Scientist: The target is an SMI1/KNR4 family protein from Bacillota: MFEDLDKFIAENPEEVLVTGGWTDDKVSELEKQLGIAFREEVKIFMRKYGVLMGYGVEIAACGRNGYSRFVEATLRFRKNGLEKKYIVIEGDGELAYCLNNETGEIVNWGLDNLEVYPEAGSLESFVLAQLEEGKMNW

The starting nanobody, numbered sequentially, is: QVQLQESGGGLVQPGGSLRLSCAASGSLSDYAELGWYRQAPGKQRELVAAISFSDVPHYADSVKGRFTISRDNAKNTVYLQMNSLKPEDTAVYYCTATDIDTLEKYWGQGTQVTVSS

Here is the predicted structure of the unmutated complex.
């Protein structure tokens, strides 16, 4: 799982930071904070990559100090009506890119109209597309 | 708590040069990225230059070939050498540091750069 993303990271080692290396206990703590069981690809992403940064892409799934932007952002957007099945993986103050924890698909959701729109078929394809676009414009 | 203090801003004529400095309170090795942003009146804050955890610099297109970002880990200081300055470079320049674990971005207070005849 994540073979294409692994290849991209290996080909760009000076530009793409991954911290990696989390235990199952830390991932379980984050599941408890959100009150949902993560899809396998979310758990693998947290354990394998942790924090991923490069080419303007910033994904703090789980930092070494126990901070998770996935958790922080999901809880924040839930206060504004985001459904519990969604995990926010990236966003700003008004727009969230979310994993649908039931399907594995990526959607976007905005505070302006509170509607869900398709974005990507998987977590890997979303992250890779962001990195490829960032590299092209770097 | 990270503290960033910029210095070196000021008034300069078109074609002139300035060197900005940013002193950090902690070790620069704890950051995923260090950088400079700027904000002109009525405009959004924009990236000027960044230097990666592996010392690879990156620049906005508008400053390539004119500006150079660098760092000195022994002094916990980040620099922006600005050459061939133009009036459109007029802005408040902010030093930034991105925490390696949270990707939280810390900002300095800003230093004014004014390029005018």
């Amino acid at each position: 799982m994540f073979e294409d993303l692994d290849k991209f990271i290996a080909e760009n080692p000076e530009e793409v930071l991954v911290t990696g290396g989390w235990t199952d206990d830390k991932v379980s703590e984050l599941e408890k904070q959100l009150g949902i069981a993560f899809r396998e690809e979310v758990k693998i992403f947290m354990r394998k990559y942790g924090v991923l940064m490069g080419y303007g892409v910033e994904i703090a799934a789980c930092g070494r100090n126990g901070y998770s932007r996935f958790v922080e952002a999901t809880l924040r957007f839930r206060k504004n009506g985001l459904e519990k099945k969604y995990i926010v993986i990236e966003g700003d103050g008004e727009l969230a890119y979310c994993l649908n924890n039931e399907t594995g698909e990526i959607v976007n959701w905005g505070l302006d109209n509170l509607e869900v729109y398709p974005e990507a078929g998987s977590l890997e394809s979303f992250v890779l597309a962001q990195l490829e676009e960032g590299k092209m414009n770097w | 708590q990270v503290q960033l203090q910029e210095s070196g801003g000021g008034l300069v004529q078109p074609g002139g040069s300035l060197r900005l400095s940013c002193a950090a309170s902690g070790s620069l090795s704890d950051y995923a990225e260090l950088g400079w942003y700027r904000q002109a009146p009525g405009k959004q804050r924009e990236l000027v230059a960044a230097i990666s955890f592996s010392d690879v610099p990156h620049y906005a297109d508008s400053v390539k070939g004119r500006f150079t970002i660098s760092r000195d880990n022994a002094k916990n200081t980040v620099y922006l050498q600005m050459n061939s300055l133009k009036p459109e470079d007029t802005a408040v320049y902010y030093c930034t540091a991105t925490d390696i674990d949270t990707l939280e971005k810390y900002w300095g207070q800003g230093t004014q750069v004014t390029v005018s005849s």

Colleague: Every structure and change in binding here is computed, not measured.

Scientist: The binder's I100, in CDR3, rests against target L17. Would I100R be an upgrade?

Colleague: More of a wash, as predicted, so the starting design remains the current lead. Arginine keeps the L17 contact but brings a like charge near target R64, perhaps offsetting any gain.

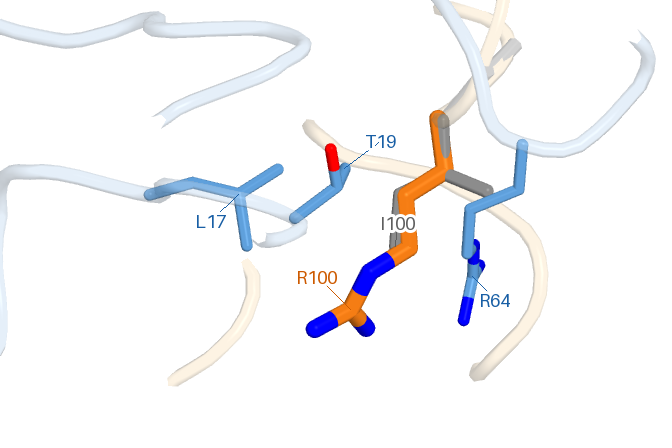
I100R near target L17 and R64, with the old side chain gray, the new orange and target residues blue. Dashes in these pictures mark polar contacts in a single prediction; the discussion ignores those that don't recur across predictions.

Scientist: Binder T102 touches target Y67 and hydrogen-bonds to R69 through its backbone; K105 has no steady contact. Your verdict on T102E+K105I?

Colleague: A large predicted hindrance. No reliable binding arrangement emerges. Glutamate may fit poorly beside Y67, though either mutation could be responsible.

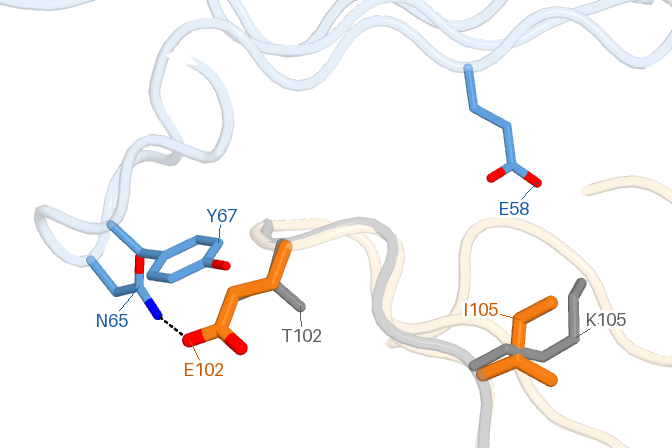
T102E+K105I with target E58, N65 and Y67.

Scientist: In CDR2, F53 touches target E14, V16 and L17. In CDR3, D101 salt-bridges target R64 and hydrogen-bonds to its backbone. Is F53W+D101E predicted to bind more strongly?

Colleague: Yes, and it becomes the current lead. W53 lies against L17, while E101 keeps both R64 bonds and also reaches N65. Contact with target M53 shifts from binder T98 to A32. Glutamate's extra length may help, but the credit is shared.

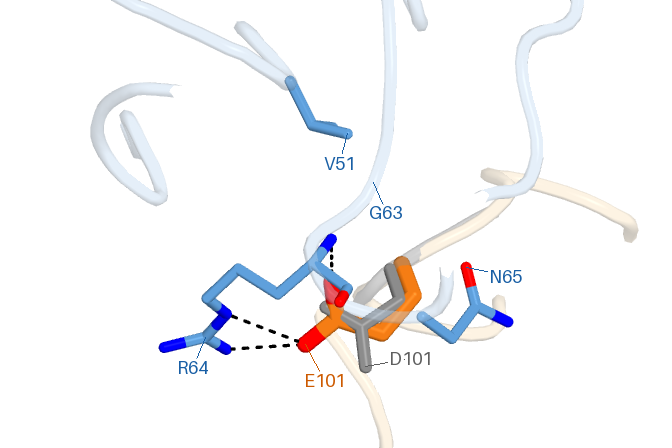
D101E with target R64 and N65.

Scientist: Binder D55 has no steady contact, and T98 only grazes target M53. If the current lead acquires D55G+T98K, which way does binding move?

Colleague: Upward, in the predictions, and both mutations carry forward. K98 forms a salt bridge with target E58, a plausible source of the gain. G55 still makes no steady contact, though losing an acid near the target's acidic loop could contribute.

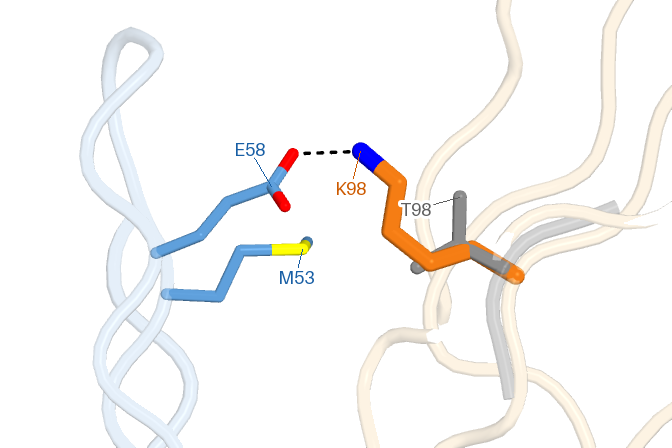
T98K with target M53 and E58.

Scientist: Binder W53 now touches target V16 and L17, and T102 sits against Y67. What's the verdict on W53Y+T102M?

Colleague: Unfavorable, with much weaker predicted binding. Y53 touches only L17. M102 keeps threonine's contacts, and binder E104 even gains a salt bridge to target R69. Losing V16 may matter, but the contacts hardly explain so large a drop.

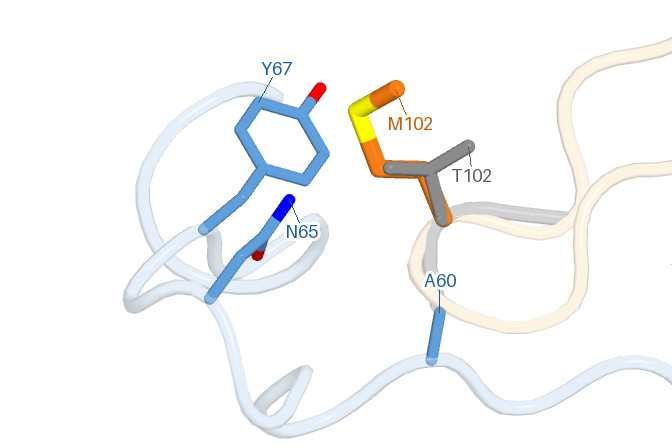
T102M with target A60, N65 and Y67.

Scientist: Binder S54 hydrogen-bonds to the backbone of target E14, and E101 pairs with R64. Is binding diminished in S54I+E101R?

Colleague: Yes, sharply in the prediction, with no dependable placement on the target. Isoleucine lacks serine's hydroxyl, and arginine would face another positive charge. Either could be costly.

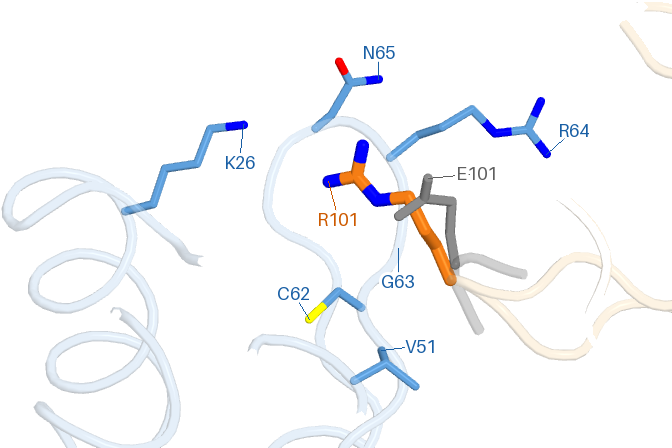
E101R with target G63, R64 and N65.

Scientist: Suppose T102, against target Y67, becomes glycine. Is T102G an upgrade?

Colleague: No, a large predicted downgrade. The backbone bond to R69 survives, but the Y67 contact goes, and binder L103 loses target A60. Threonine's side chain probably both supplies packing and steadies the loop.

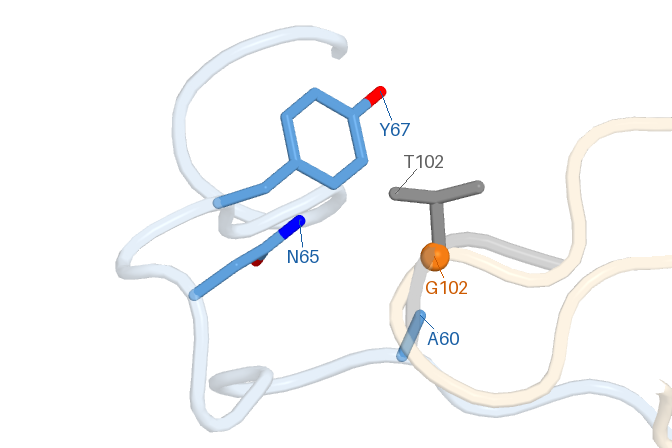
T102G with target A60, N65 and Y67.

Scientist: Binder L103 nestles among target V51, M53, E58 and A60, its backbone bonded to R69. W53 covers V16 and L17. Is W53T+L103Y a help or a hindrance?

Colleague: A major hindrance, computationally, leaving no trustworthy arrangement. Threonine may be too small for its hydrophobic patch, or tyrosine too bulky for leucine's site.

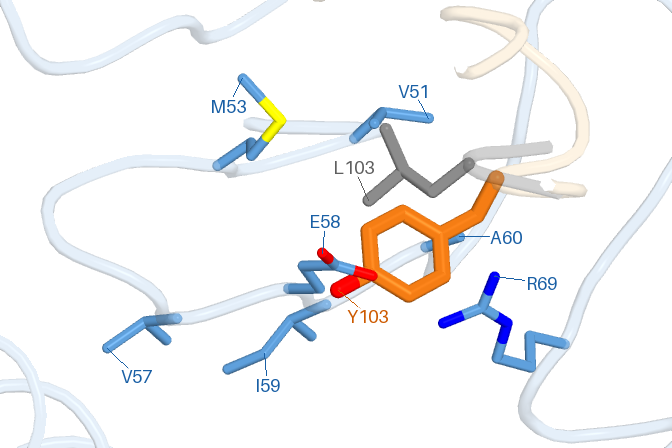
L103Y laid onto the earlier design's pose, with target V51, M53, E58 and A60.

Scientist: Binder E101 bonds to target R64 and touches N65, while E104 just brushes Y67 and R69. Is E101F+E104F predicted to bind more strongly?

Colleague: No, more weakly. F101 lies against target T19, G63 and R64 without the salt bridge or hydrogen bond, and F104 only skims R69. Aromatic packing seems a poor replacement for those bonds, though both mutations may contribute.

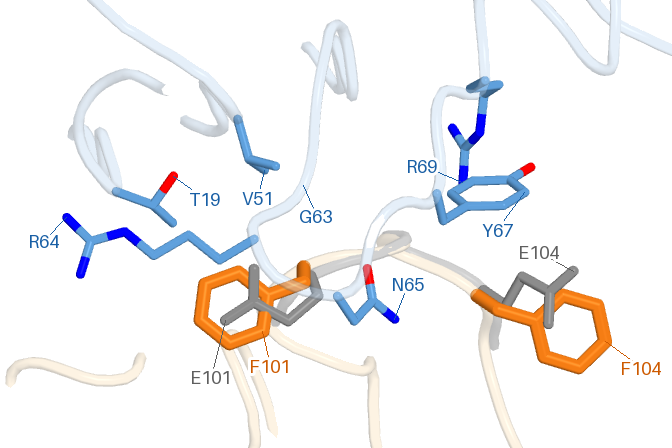
E101F+E104F with target T19, G63, R64 and R69.

Scientist: In CDR2, H58 touches target W138; in CDR3, I100 touches L17. Which way would H58W+I100M move binding?

Colleague: Downward, the predictions say. Both contacts persist and M100 adds target T19, so the contacts leave this loss unexplained.

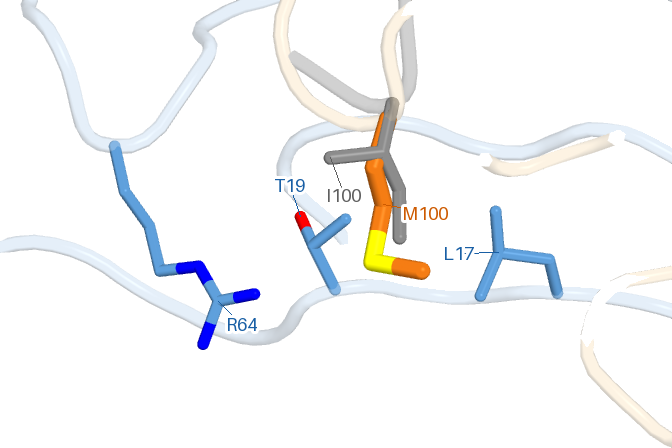
I100M with target L17, T19 and R64.

Scientist: What's the verdict on W53T+E101T, changing the binder residues against target V16 and L17 and against R64?

Colleague: Strongly unfavorable for predicted binding, and the modelled placement is uncertain. Giving up both a broad ring and a charge pair probably removes too much support.

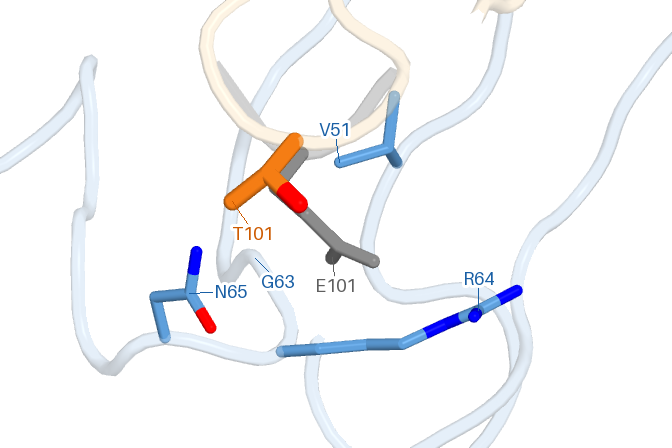
E101T with target G63, R64 and N65.

Scientist: In CDR2, S52 makes only glancing contact with target E14. Is binding diminished in S52L?

Colleague: No, it is predicted to be enhanced, making this the current lead. Leucine brushes target E14, E15 and M53. It may fill spare space, but such light contacts offer only a tentative explanation.

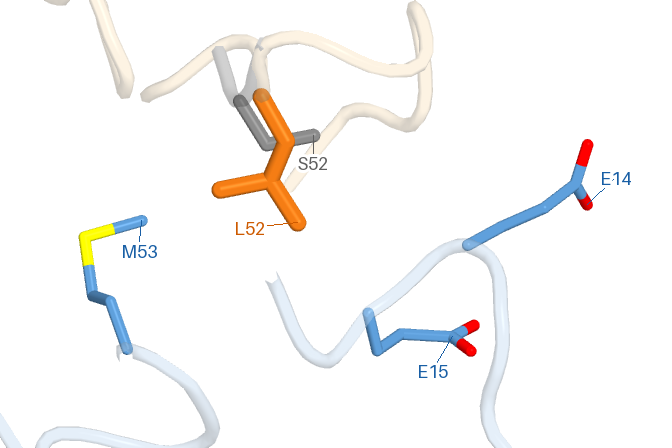
S52L with target E14, E15 and M53.

Scientist: Binder E101 pairs with target R64, and L103 occupies the site around V51 and M53. Would E101L+L103E be an upgrade?

Colleague: No, a steep predicted downgrade, with no convincing complex. The exchange would remove R64's partner and put an acid in a mostly hydrophobic site beside target E58. Both look like mismatches.

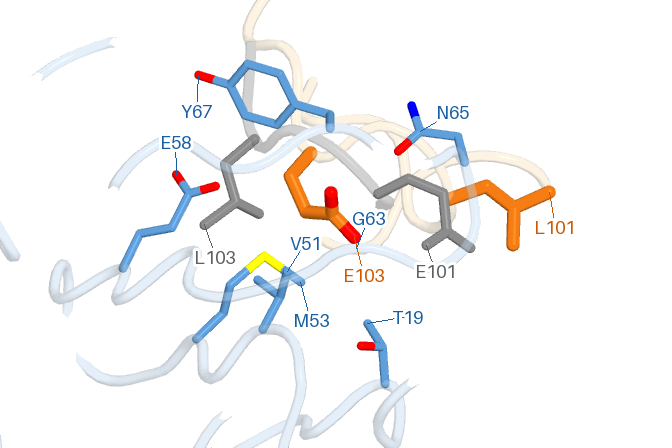
E101L+L103E with target V51, M53, E58 and G63.

Scientist: A32, in CDR1, touches target M53, as does L103 alongside V51, E58 and A60. Your verdict on A32T+L103V?

Colleague: A large hindrance in the predictions. T32 keeps M53, but V103 loses V51 and A60, and binder E101 loses N65. Valine looks too short to fill the site, although T32 may share the blame.

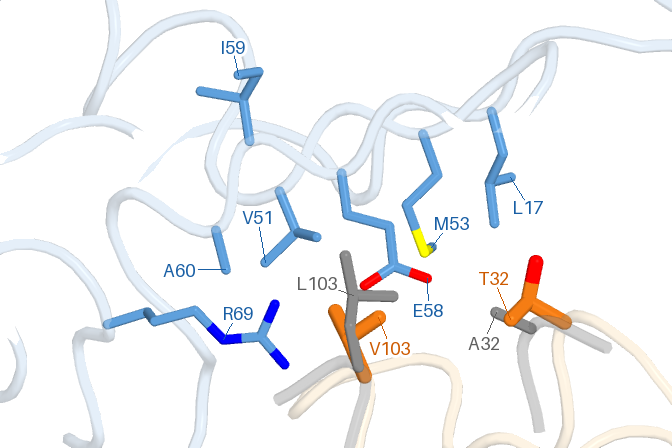
A32T+L103V with target V51, M53, E58 and A60.

Scientist: Binder S54 sits against target E14 and hydrogen-bonds to its backbone. Is S54N predicted to bind more strongly?

Colleague: No, more weakly. Asparagine keeps that bond, and binder H58 gains one to target E15. However, position 54 and binder V56 both stop packing against E14, and E101 loses N65. Compact serine probably allows a closer fit.

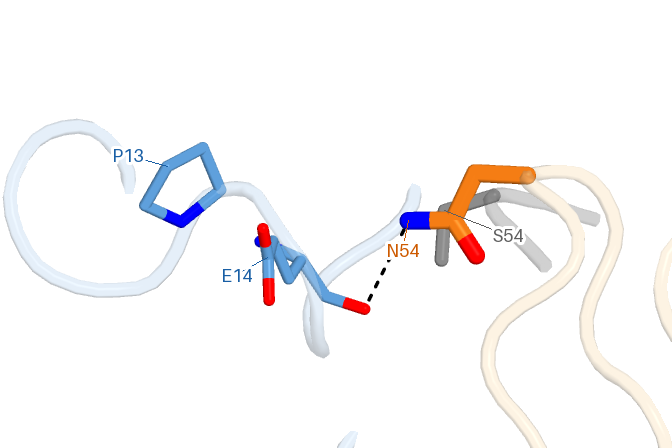
S54N with target P13 and E14.

Scientist: Which design comes out best overall?

Colleague: The one carrying S52L+F53W+D55G+T98K+D101E, with a confidently modelled interface and far stronger predicted binding than the start: QVQLQESGGGLVQPGGSLRLSCAASGSLSDYAELGWYRQAPGKQRELVAAILWSGVPHYADSVKGRFTISRDNAKNTVYLQMNSLKPEDTAVYYCTAKDIETLEKYWGQGTQVTVSS

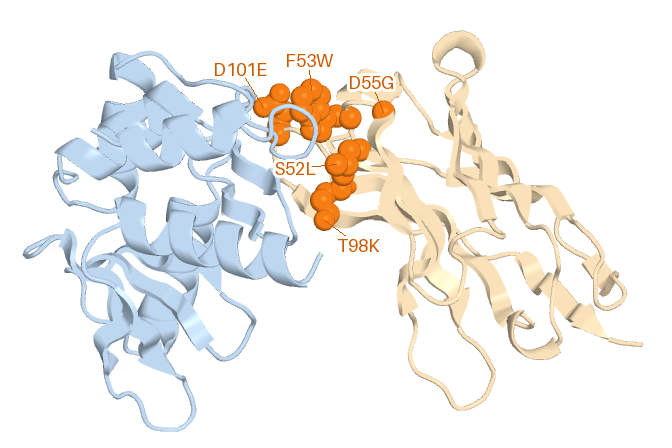
The final complex, with the target pale blue, the binder pale orange and side chains differing from the start as orange spheres.

Scientist: What does this target want from a binder?

Colleague: In CDR3, the predictions favor lysine at 98 opposite target E58, glutamate at 101 opposite R64, threonine at 102 against Y67, and leucine at 103 in the site formed by V51, M53, E58 and A60. The backbones of 102 and 103 both bond to R69.

In CDR2, they favor leucine at 52, tryptophan at 53 over target V16 and L17, and small serine at 54 bonded to E14's backbone. Binder A32, H58 and I100 supply further packing.

They disfavor stripping the side chain from 102 or enlarging 54. With less certainty, because those mutations came in pairs, they also argue against removing the acid at 101, shrinking the ring at 53, or putting anything shorter, bulkier or charged at 103.